# Editing a nanobody against a KTSC domain

A tyrosine sits on a strand near the end of a KTSC domain-containing protein from Chlorogloeopsis fritschii, offering a binder both an aromatic ring to lean on and a hydroxyl for hydrogen bonding. This protein is our target, and the binder is a nanobody. Every structure here, and every gain or loss in binding, is a computational estimate rather than a measurement.

Target sequence: MSFLKLKSSSLPKPDFLAMKLTQIDSSMITAVGYESGTLRLVFASTGKTVDYFDVPQTTYHKLMESTSKGTFITNNILNCFQYKYVD

Starting nanobody: QVQLQESGGGLVQAGGSLRLSCAASGSISSIDDAGWYRQAPGKEREQVAGIMPGDFTNYADSVKGRFTISRDNDTVYLQMNSLKPEDTAVYYCAAALYGKRRSAGDYDYWGQGTQVTVSS

Computed backbone of the complex, before any changes:
């Protein structure tokens, strides 16, 4: 008995709920996740989680390589992608 | 429903200071994506300060170094120092509070405004 699956032609994936977070030692953020173009940031100041959409994987890699993640986020994320606060 | 209410406006002499407050009420947990705007008679409304997720701030060149935006859980502030007659305007706060996909500066709620008048 195989499980019935929704094919790629159906509804969008609910991947943001299952996204793995990497803990980060930064004054701005405490965690980062990335999956399927969605960049998830957990902000240290508020404890809030925000998803940024349509973020290229190369941008995610550059963020993870950066020496100042706060500076990278300010310059490359905050004004560049649509976002939503995660409940 | 969320409502924003500005306070702290008034009449002040040039060189003086005022502190504006913008309190949110209703179904809200915090304000961390907000801006202050002003509109002088005969002019377009302009953003003077904004605060973004992570407490990042920006300012219009005309107020940089004189105005400071800040926040706590349900209130956003604008500290205005070294005021000039050119700062005379109605000041509005705006906030993006939760629940939808948005771009930076795309605010869901606006206050009614508070008058600031700077005399020489």
């Amino acid at each position: 008995m195989s499980f019935l699956k929704l094919k790629s032609s159906s509804l969008p994936k609910p991947d943001f709920l299952a996204m793995k977070l990497t803990q980060i030692d930064s004054s701005m953020i405490t965690a980062v996740g990335y999956e399927s173009g969605t960049l998830r940031l957990v902000f240290a100041s508020t404890g809030k989680t925000v998803d940024y959409f349509d973020v290229p994987q190369t941008t995610y890699h550059k963020l993870m390589e950066s020496t100042s993640k706060g500076t990278f986020i300010t310059n490359n994320i905050l004004n560049c992608f649509q976002y939503k606060y995660v409940d | 429903q969320v409502q924003l209410q500005e306070s702290g406006g008034g009449l002040v002499q040039a060189g003086g200071s005022l502190r504006l407050s913008c309190a949110a009420s209703g179904s809200i947990s915090s304000i961390d994506d907000a801006g202050w705007y002003r509109q002088a008679p005969g002019k377009e409304r302009e953003q003077v300060a904004g605060i973004m997720p992570g407490d990042f701030t920006n300012y219009a060149d005309s107020v940089k170094g004189r105005f400071t935006i800040s926040r706590d859980n349900d209130t956003v502030y604008l500290q205005m120092n070294s005021l000039k007659p050119e700062d005379t305007a109605v000041y509005y706060c705006a906030a993006a509070l939760y629940g939808k996909r948005r771009s930076a500066g795309d605010y869901d709620y606006w206050g009614q405004g508070t008058q600031v008048t700077v005399s020489s």

Numbering runs sequentially along each chain, without an antibody scheme. That tyrosine is the target's Tyr85. In the starting model, the binder's Asp32 and Asp33 in CDR1 rest against it, as does Pro53 in CDR2. The binder's Met52 and Phe56 cover target Leu78, while CDR3 runs along target Gln82 and Tyr83.

All edits are to the binder. Each mutant is built from and compared with the reference, meaning the best design so far.

## M52E, G54S and D55Q

Together, M52E, G54S and D55Q likely disfavor complex formation, by a large predicted margin. In the reference, Met52 packs against target Leu78, while Gly54 and Asp55 only graze target Ser45. The mutant has no reliable modelled pose. Placing a carboxylate beside a leucine could be costly, but the three CDR2 edits cannot be separated. The starting design remains the reference.

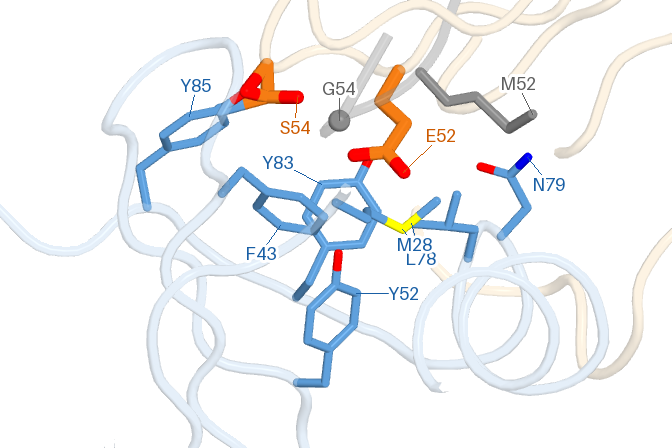
M52E and G54S near target Phe43, Leu78 and Tyr83, with old side chains gray, new ones orange and target residues blue. Each close-up shows one of several predicted models, with close polar atoms joined by dashes; some don't hold up in repeat predictions, and the text doesn't count them.

## P53K

The P53K variant shows reduced predicted binding and is not kept. Pro53 lies against the target's Phe43 and Tyr85 rings, and with lysine the model finds no convincing placement. In this loop, losing proline's compact shape and backbone restraint may be the problem.

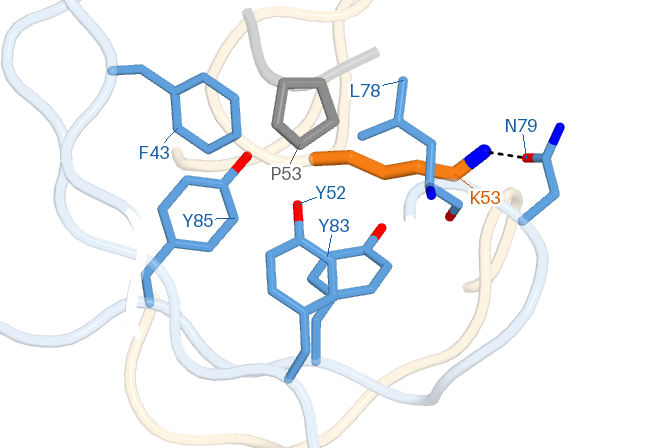
P53K near target Phe43, Tyr83 and Tyr85.

## S29D, D32N and F56Y

Applied to the reference, S29D, D32N and F56Y strongly disfavor predicted binding. Ser29 scarcely reaches target Lys48, but Asp32 hydrogen-bonds to target Tyr85, and Phe56 packs against target Met28, Thr74 and Leu78. The mutant cannot be positioned confidently and is dropped. Neutralizing Asp32 or adding a hydroxyl to a largely nonpolar contact could each contribute.

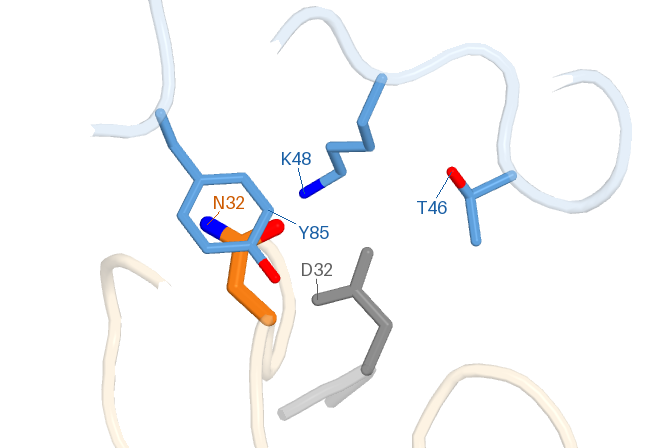
D32N, overlaid on the reference pose, with target Thr46, Lys48 and Tyr85.

## P53I, K100R and A104R

With P53I, K100R and A104R, the binder is expected to bind less avidly. The edits replace the proline on target Phe43 and Tyr85, a CDR3 lysine that brushes target Tyr83 and Lys84, and an alanine resting on target Asn79. No dependable pose emerges to show which matters, and the reference stands.

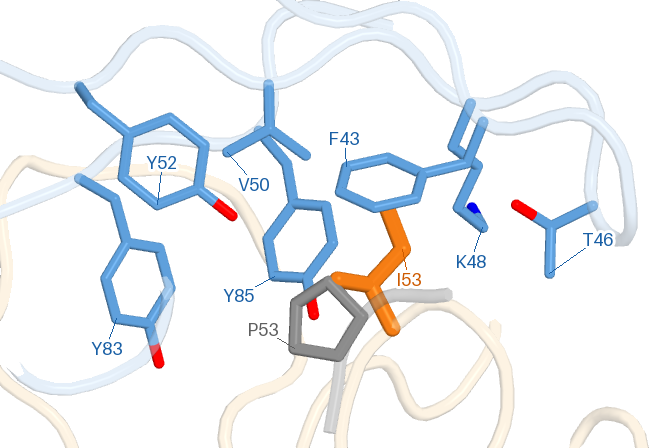
P53I near target Phe43, Val50 and Tyr85.

## P53K, G54T and L97V

The combination of P53K, G54T and L97V likely favors complex formation in the model, and becomes the reference. Lys53 packs against target Lys48 and Tyr85 and makes a backbone hydrogen bond to Tyr85. Thr54 covers target Phe43, which glycine hardly reached, and makes a backbone hydrogen bond to target Ser45. The binder's Asp55 now meets target Thr46, although its Ser30 loses a hydrogen bond to target Lys48. Neither residue at position 97 makes steady contact.

Notice that P53K alone was unfavorable. Threonine may compensate by taking over proline's contact with Phe43, though an indirect effect of Val97 is also possible.

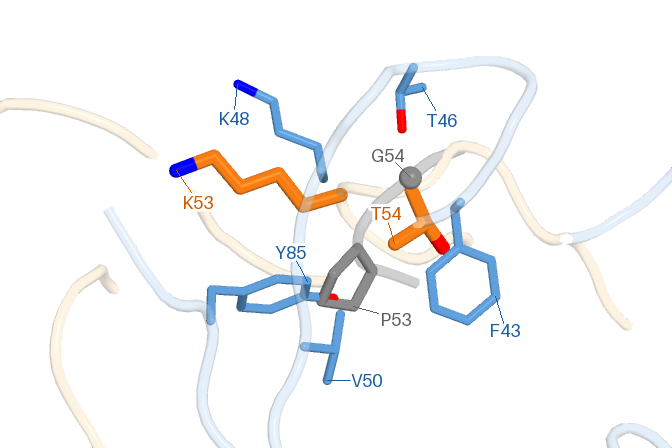
P53K and G54T with target Phe43, Lys48 and Tyr85, the old binder overlaid on the new pose.

## D55Q, Y98D and G99I

The D55Q, Y98D and G99I variant shows weaker predicted binding and is set aside. Locally, little changes: Gln55 still rests on target Thr46, Asp98 gives up a faint touch on target Asp87, and Ile99 skims target Lys84 as glycine did. However, the binder's Arg101 loses its salt bridge to target Asp54, along with its hydrogen bond and packing with target Gln82. The CDR3 edits may have shifted the loop that presents this arginine.

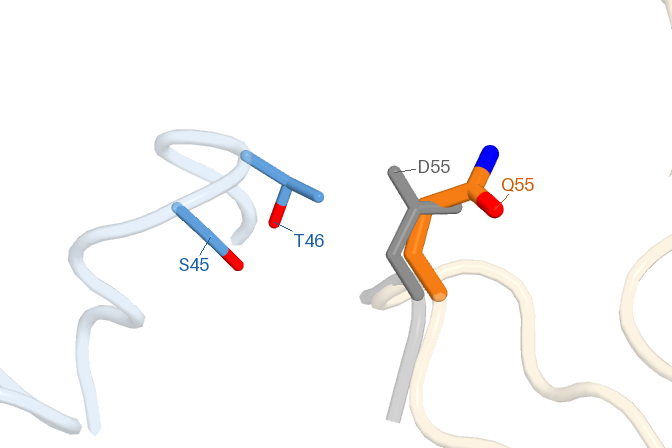
D55Q beside target Ser45 and Thr46.

## R102I

Applied to the reference, R102I disfavors predicted binding and is not retained. Isoleucine preserves arginine's packing and backbone-to-backbone hydrogen bond with target Tyr83, and also reaches target Tyr85. New packing appears elsewhere too, but the binder's Phe56 leaves target Leu78 and Arg101 loses its salt bridge. The added nonpolar contact apparently does not repay those losses.

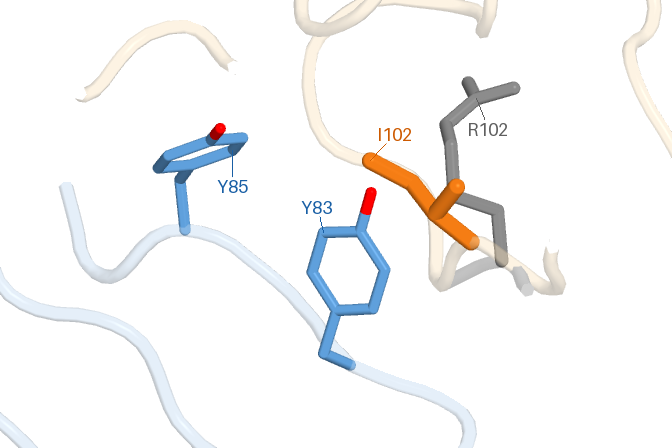
R102I beside target Tyr83 and Tyr85.

## T54G, K100R and A104R

With T54G, K100R and A104R, the binder may well bind far less avidly, according to the model. Glycine removes the side chain covering target Phe43, while the arginines enlarge positions near target Lys84 and Asn79. There is no trustworthy pose, and the reference is unchanged. The result fits the idea that Lys53 needs Thr54 beside it, without proving it.

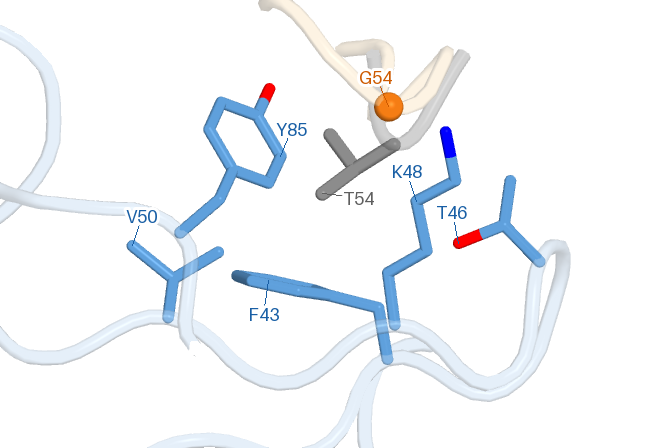
T54G near target Phe43, Thr46 and Lys48.

## D33Y

D33Y likely disfavors complex formation, and the computed loss is large. In the reference, Asp33 hydrogen-bonds to both target Tyr83 and Tyr85. A small carboxylate is well suited to accepting hydrogen bonds from neighboring hydroxyls, and a bulky, neutral tyrosine probably cannot reproduce that geometry. The mutant has no settled pose, so Asp33 stays.

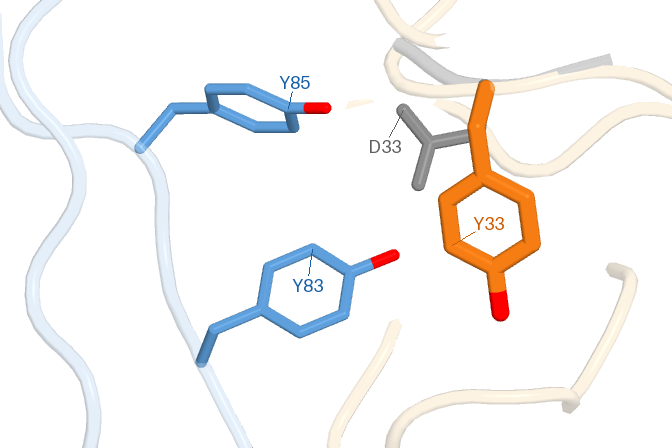
D33Y, overlaid on the reference pose, with target Tyr83 and Tyr85.

## T54R, F56R and S103G

The T54R, F56R and S103G variant shows sharply reduced predicted binding. Long, positive side chains replace Thr54 on target Phe43 and Phe56 on target Met28 and Leu78, while Ser103 had only marginal contact. No confident arrangement is found. Crowding, or extra positive charge near target Lys48, might be responsible, and none of the edits is kept.

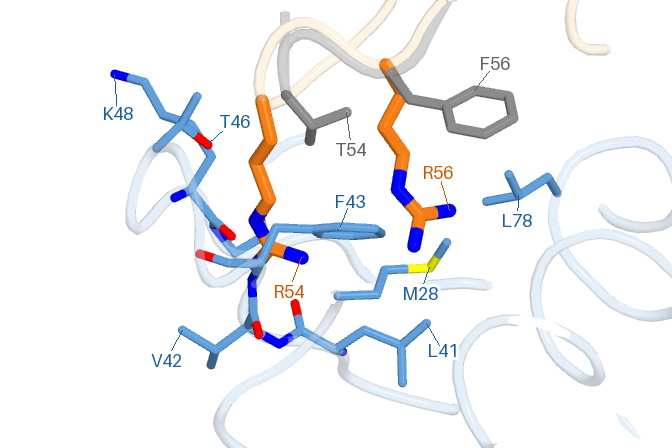
F56R and T54R, overlaid on the reference pose, with target Met28, Phe43, Lys48 and Leu78.

## K53F

Applied to the reference, K53F heavily disfavors predicted binding. An aromatic ring might seem a natural partner for target Tyr85, yet the model no longer places the binder reliably. Lysine's slender, flexible chain may fit against target Lys48 and Tyr85 in a way a rigid ring cannot. Lys53 stays.

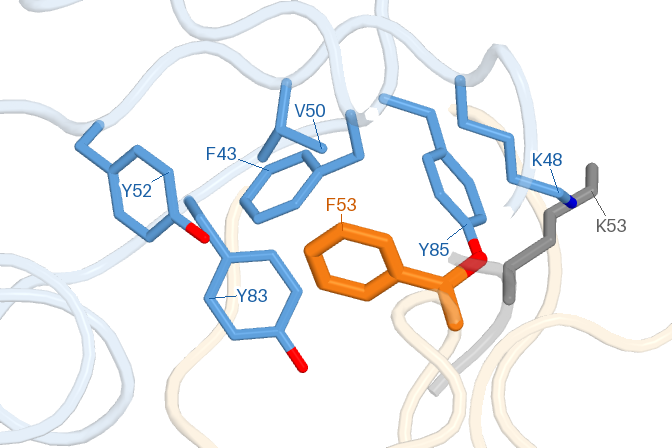
K53F among target Phe43, Lys48, Val50 and Tyr85.

## T54S, F56I and R101L

With T54S, F56I and R101L, the binder is expected to bind much less avidly. The first two edits shrink side chains on target Phe43 and Leu78. The third removes the charged group that pairs with target Asp54 and hydrogen-bonds to target Gln82. Without a credible pose, the loss cannot be apportioned, and the reference holds.

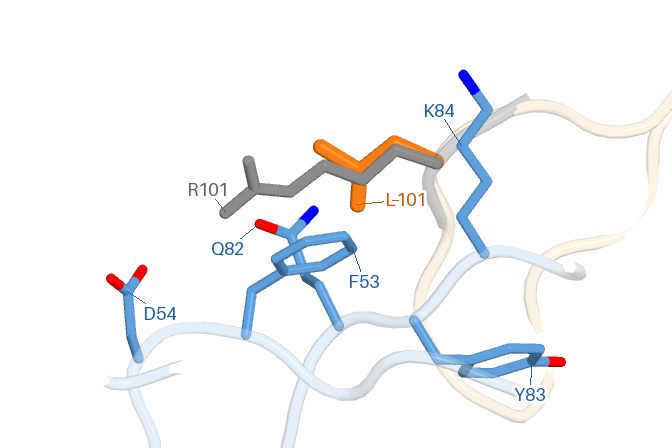
R101L near target Phe53, Asp54 and Gln82.

## T54N, F56L and R101T

T54N, F56L and R101T likely disfavor complex formation, with a steep predicted drop. Asparagine offers target Phe43 a more polar surface, leucine replaces the ring on target Met28 and Leu78, and threonine cannot form a salt bridge with target Asp54. These are plausible costs, but the pose is too uncertain to confirm them. The mutant is discarded.

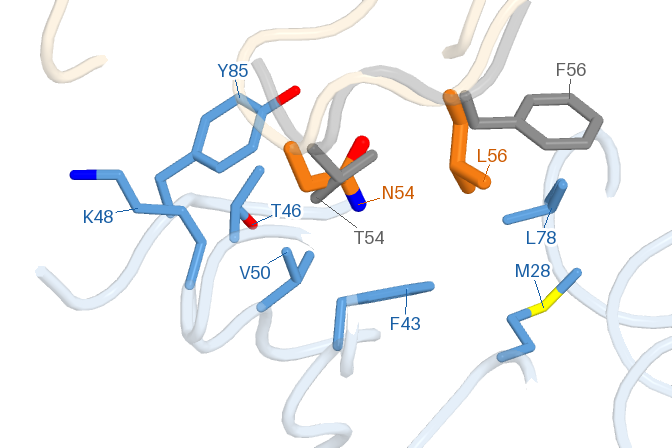
T54N and F56L near target Met28, Phe43 and Leu78.

## K100R

The K100R variant shows improved predicted binding and becomes the reference. Both lysine and arginine only brush target Tyr83 and Lys84, so the contacts do not explain the gain. This edit appeared in two unfavorable combinations earlier, which shows how little a group's outcome can say about one member.

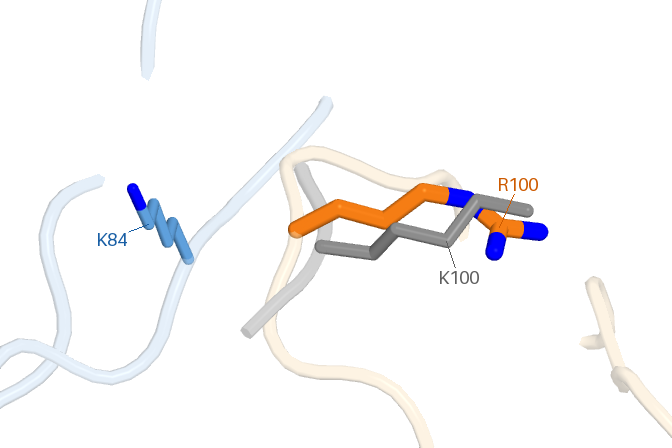
K100R beside target Lys84.

## K53V, T54G and A104R

Applied to the reference, K53V, T54G and A104R greatly disfavor predicted binding. Val53 packs against target Phe43, Val50 and Tyr85, keeps the backbone hydrogen bond, and removes a positive charge close to target Lys48. Arg104 adds a hydrogen bond to target Asn79, and the binder's Tyr98 gains packing.

Against this, Gly54 gives up threonine's hold on target Phe43 and Ser45, the binder's Asp55 leaves target Thr46, and Arg101 loses its salt bridge. Those losses seem to outweigh the additions, and the mutant is not kept.

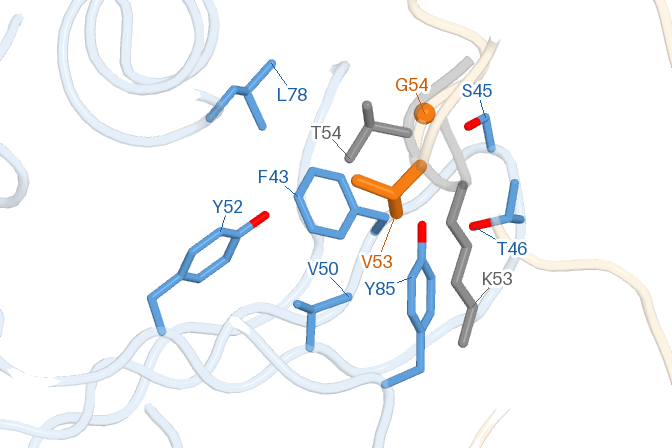
K53V and T54G with target Phe43, Ser45, Val50 and Tyr85, the old binder overlaid on the new pose.

## R100K, R101N and R102F

With R100K, R101N and R102F, the binder may well bind far less avidly, as modelled. This undoes the favorable edit at position 100, removes the charge facing target Asp54, and replaces the arginine lying along target Tyr83. No clear pose remains. Each edit could contribute, and all three arginines stay in the reference.

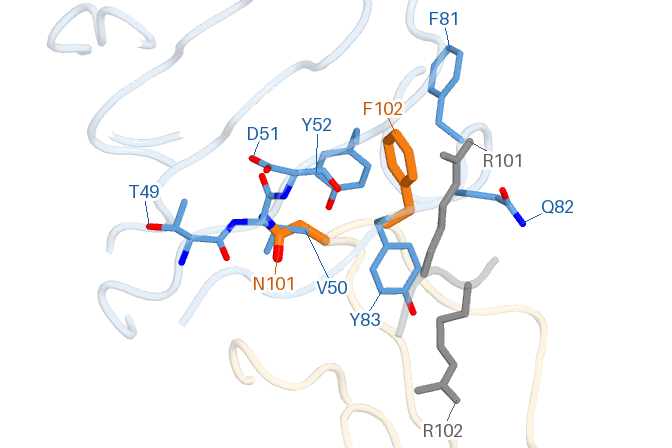
R101N and R102F, overlaid on the reference pose, with target Phe81, Gln82 and Tyr83.

## R101I, S103Q and A104F

R101I, S103Q and A104F likely disfavor complex formation in the model. Ile101 still packs against target Phe53 and Gln82 and adds target Lys84, but it makes neither arginine's salt bridge nor its hydrogen bond. Gln103 remains peripheral, and Phe104 rests on target Asn79 as alanine did. Packing alone appears insufficient at position 101, and the reference is retained.

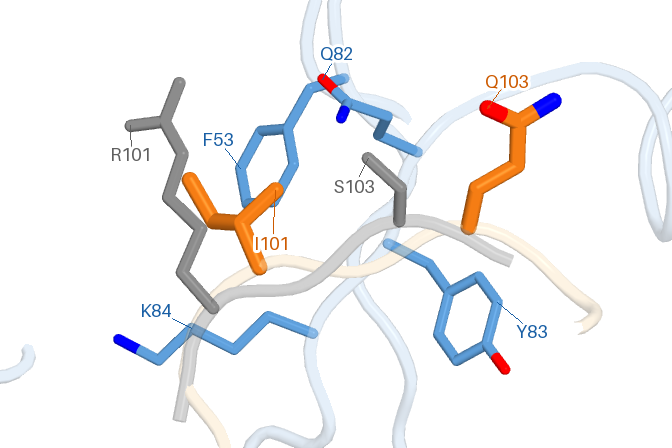
R101I and S103Q with target Phe53, Gln82 and Lys84, the old binder overlaid on the new pose.

## M52F, F56D and Y98G

The M52F, F56D and Y98G variant shows improved predicted binding and becomes the reference. Met52 had come to rest on target Tyr83, and Phe52 now spans both Tyr83 and Leu78. Asp56 packs against target Phe43 and Leu78, giving up the old ring's contact with target Met28. Position 98 has no steady contact before or after, and Thr54 loses its backbone hydrogen bond to target Ser45.

A ring at 52 may make the ring at 56 dispensable. Still, aspartate is an unexpected partner for this nonpolar patch, and no edit can be credited individually.

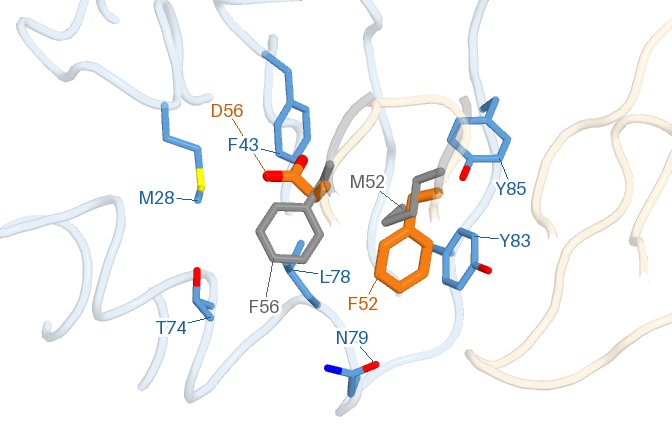
M52F and F56D near target Met28, Phe43, Leu78 and Tyr83.

## D33M, D55S and R101L

Applied to the reference, D33M, D55S and R101L severely disfavor predicted binding. Methionine removes the carboxylate shared by target Tyr83 and Tyr85, serine shortens the side chain on target Thr46, and leucine cannot pair with target Asp54. The mutant has no reliable pose, plausibly because two polar anchors disappear together, and it is not adopted.

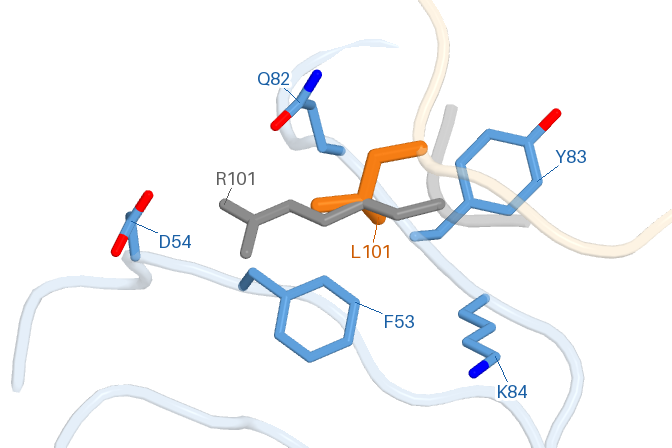
R101L, overlaid on the reference pose, with target Phe53, Asp54 and Gln82.

## The resulting design

The best design carries M52F, P53K, G54T, F56D, L97V, Y98G and K100R. Its predicted binding is far better than that of the starting nanobody, although the modelled interface is only moderately confident.

Final sequence: QVQLQESGGGLVQAGGSLRLSCAASGSISSIDDAGWYRQAPGKEREQVAGIFKTDDTNYADSVKGRFTISRDNDTVYLQMNSLKPEDTAVYYCAAAVGGRRRSAGDYDYWGQGTQVTVSS

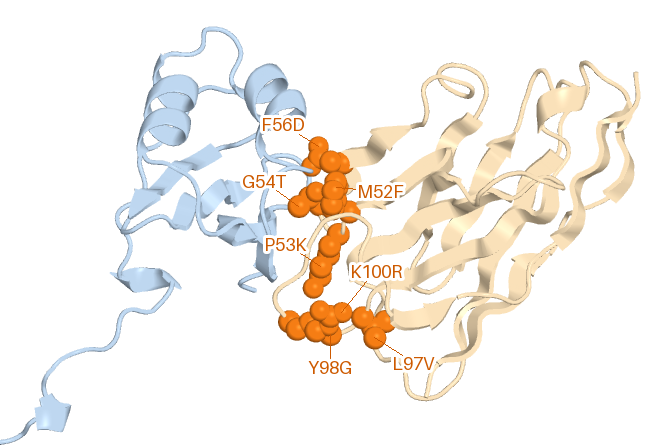
The whole final complex, with the target pale blue, the binder pale orange and side chains that differ from the start shown as orange spheres.

## What this target wants

The predictions favor two polar anchors on the binder. Asp33 supplies a small hydrogen-bond acceptor for target Tyr83 and Tyr85, with Asp32 packing alongside. Arg101 supplies a long, positive side chain that lies on target Phe53 and Gln82 and reaches target Asp54. Next to it, Arg102 pairs its backbone with target Tyr83. Arginine is also preferred to lysine at position 100, for reasons the contacts leave open.

In CDR2, the predictions favor a combination: an aromatic ring at 52 over target Leu78 and Tyr83, a flexible lysine at 53 along target Tyr85, and a compact threonine at 54 on target Phe43. Asp55 and Asp56 complete this surface. These preferences depend on their neighbors, so they are best carried over together.

The predictions argue against aromatic bulk at 33 or 53, isoleucine at 102, and Lys53 without its accompanying edits. Larger residues at 104 appear only in unfavorable combinations, making alanine the cautious choice. Above all, avoid trading the Arg101 salt bridge for extra packing: every mutant that loses it, directly or through edits elsewhere, is predicted to bind less well.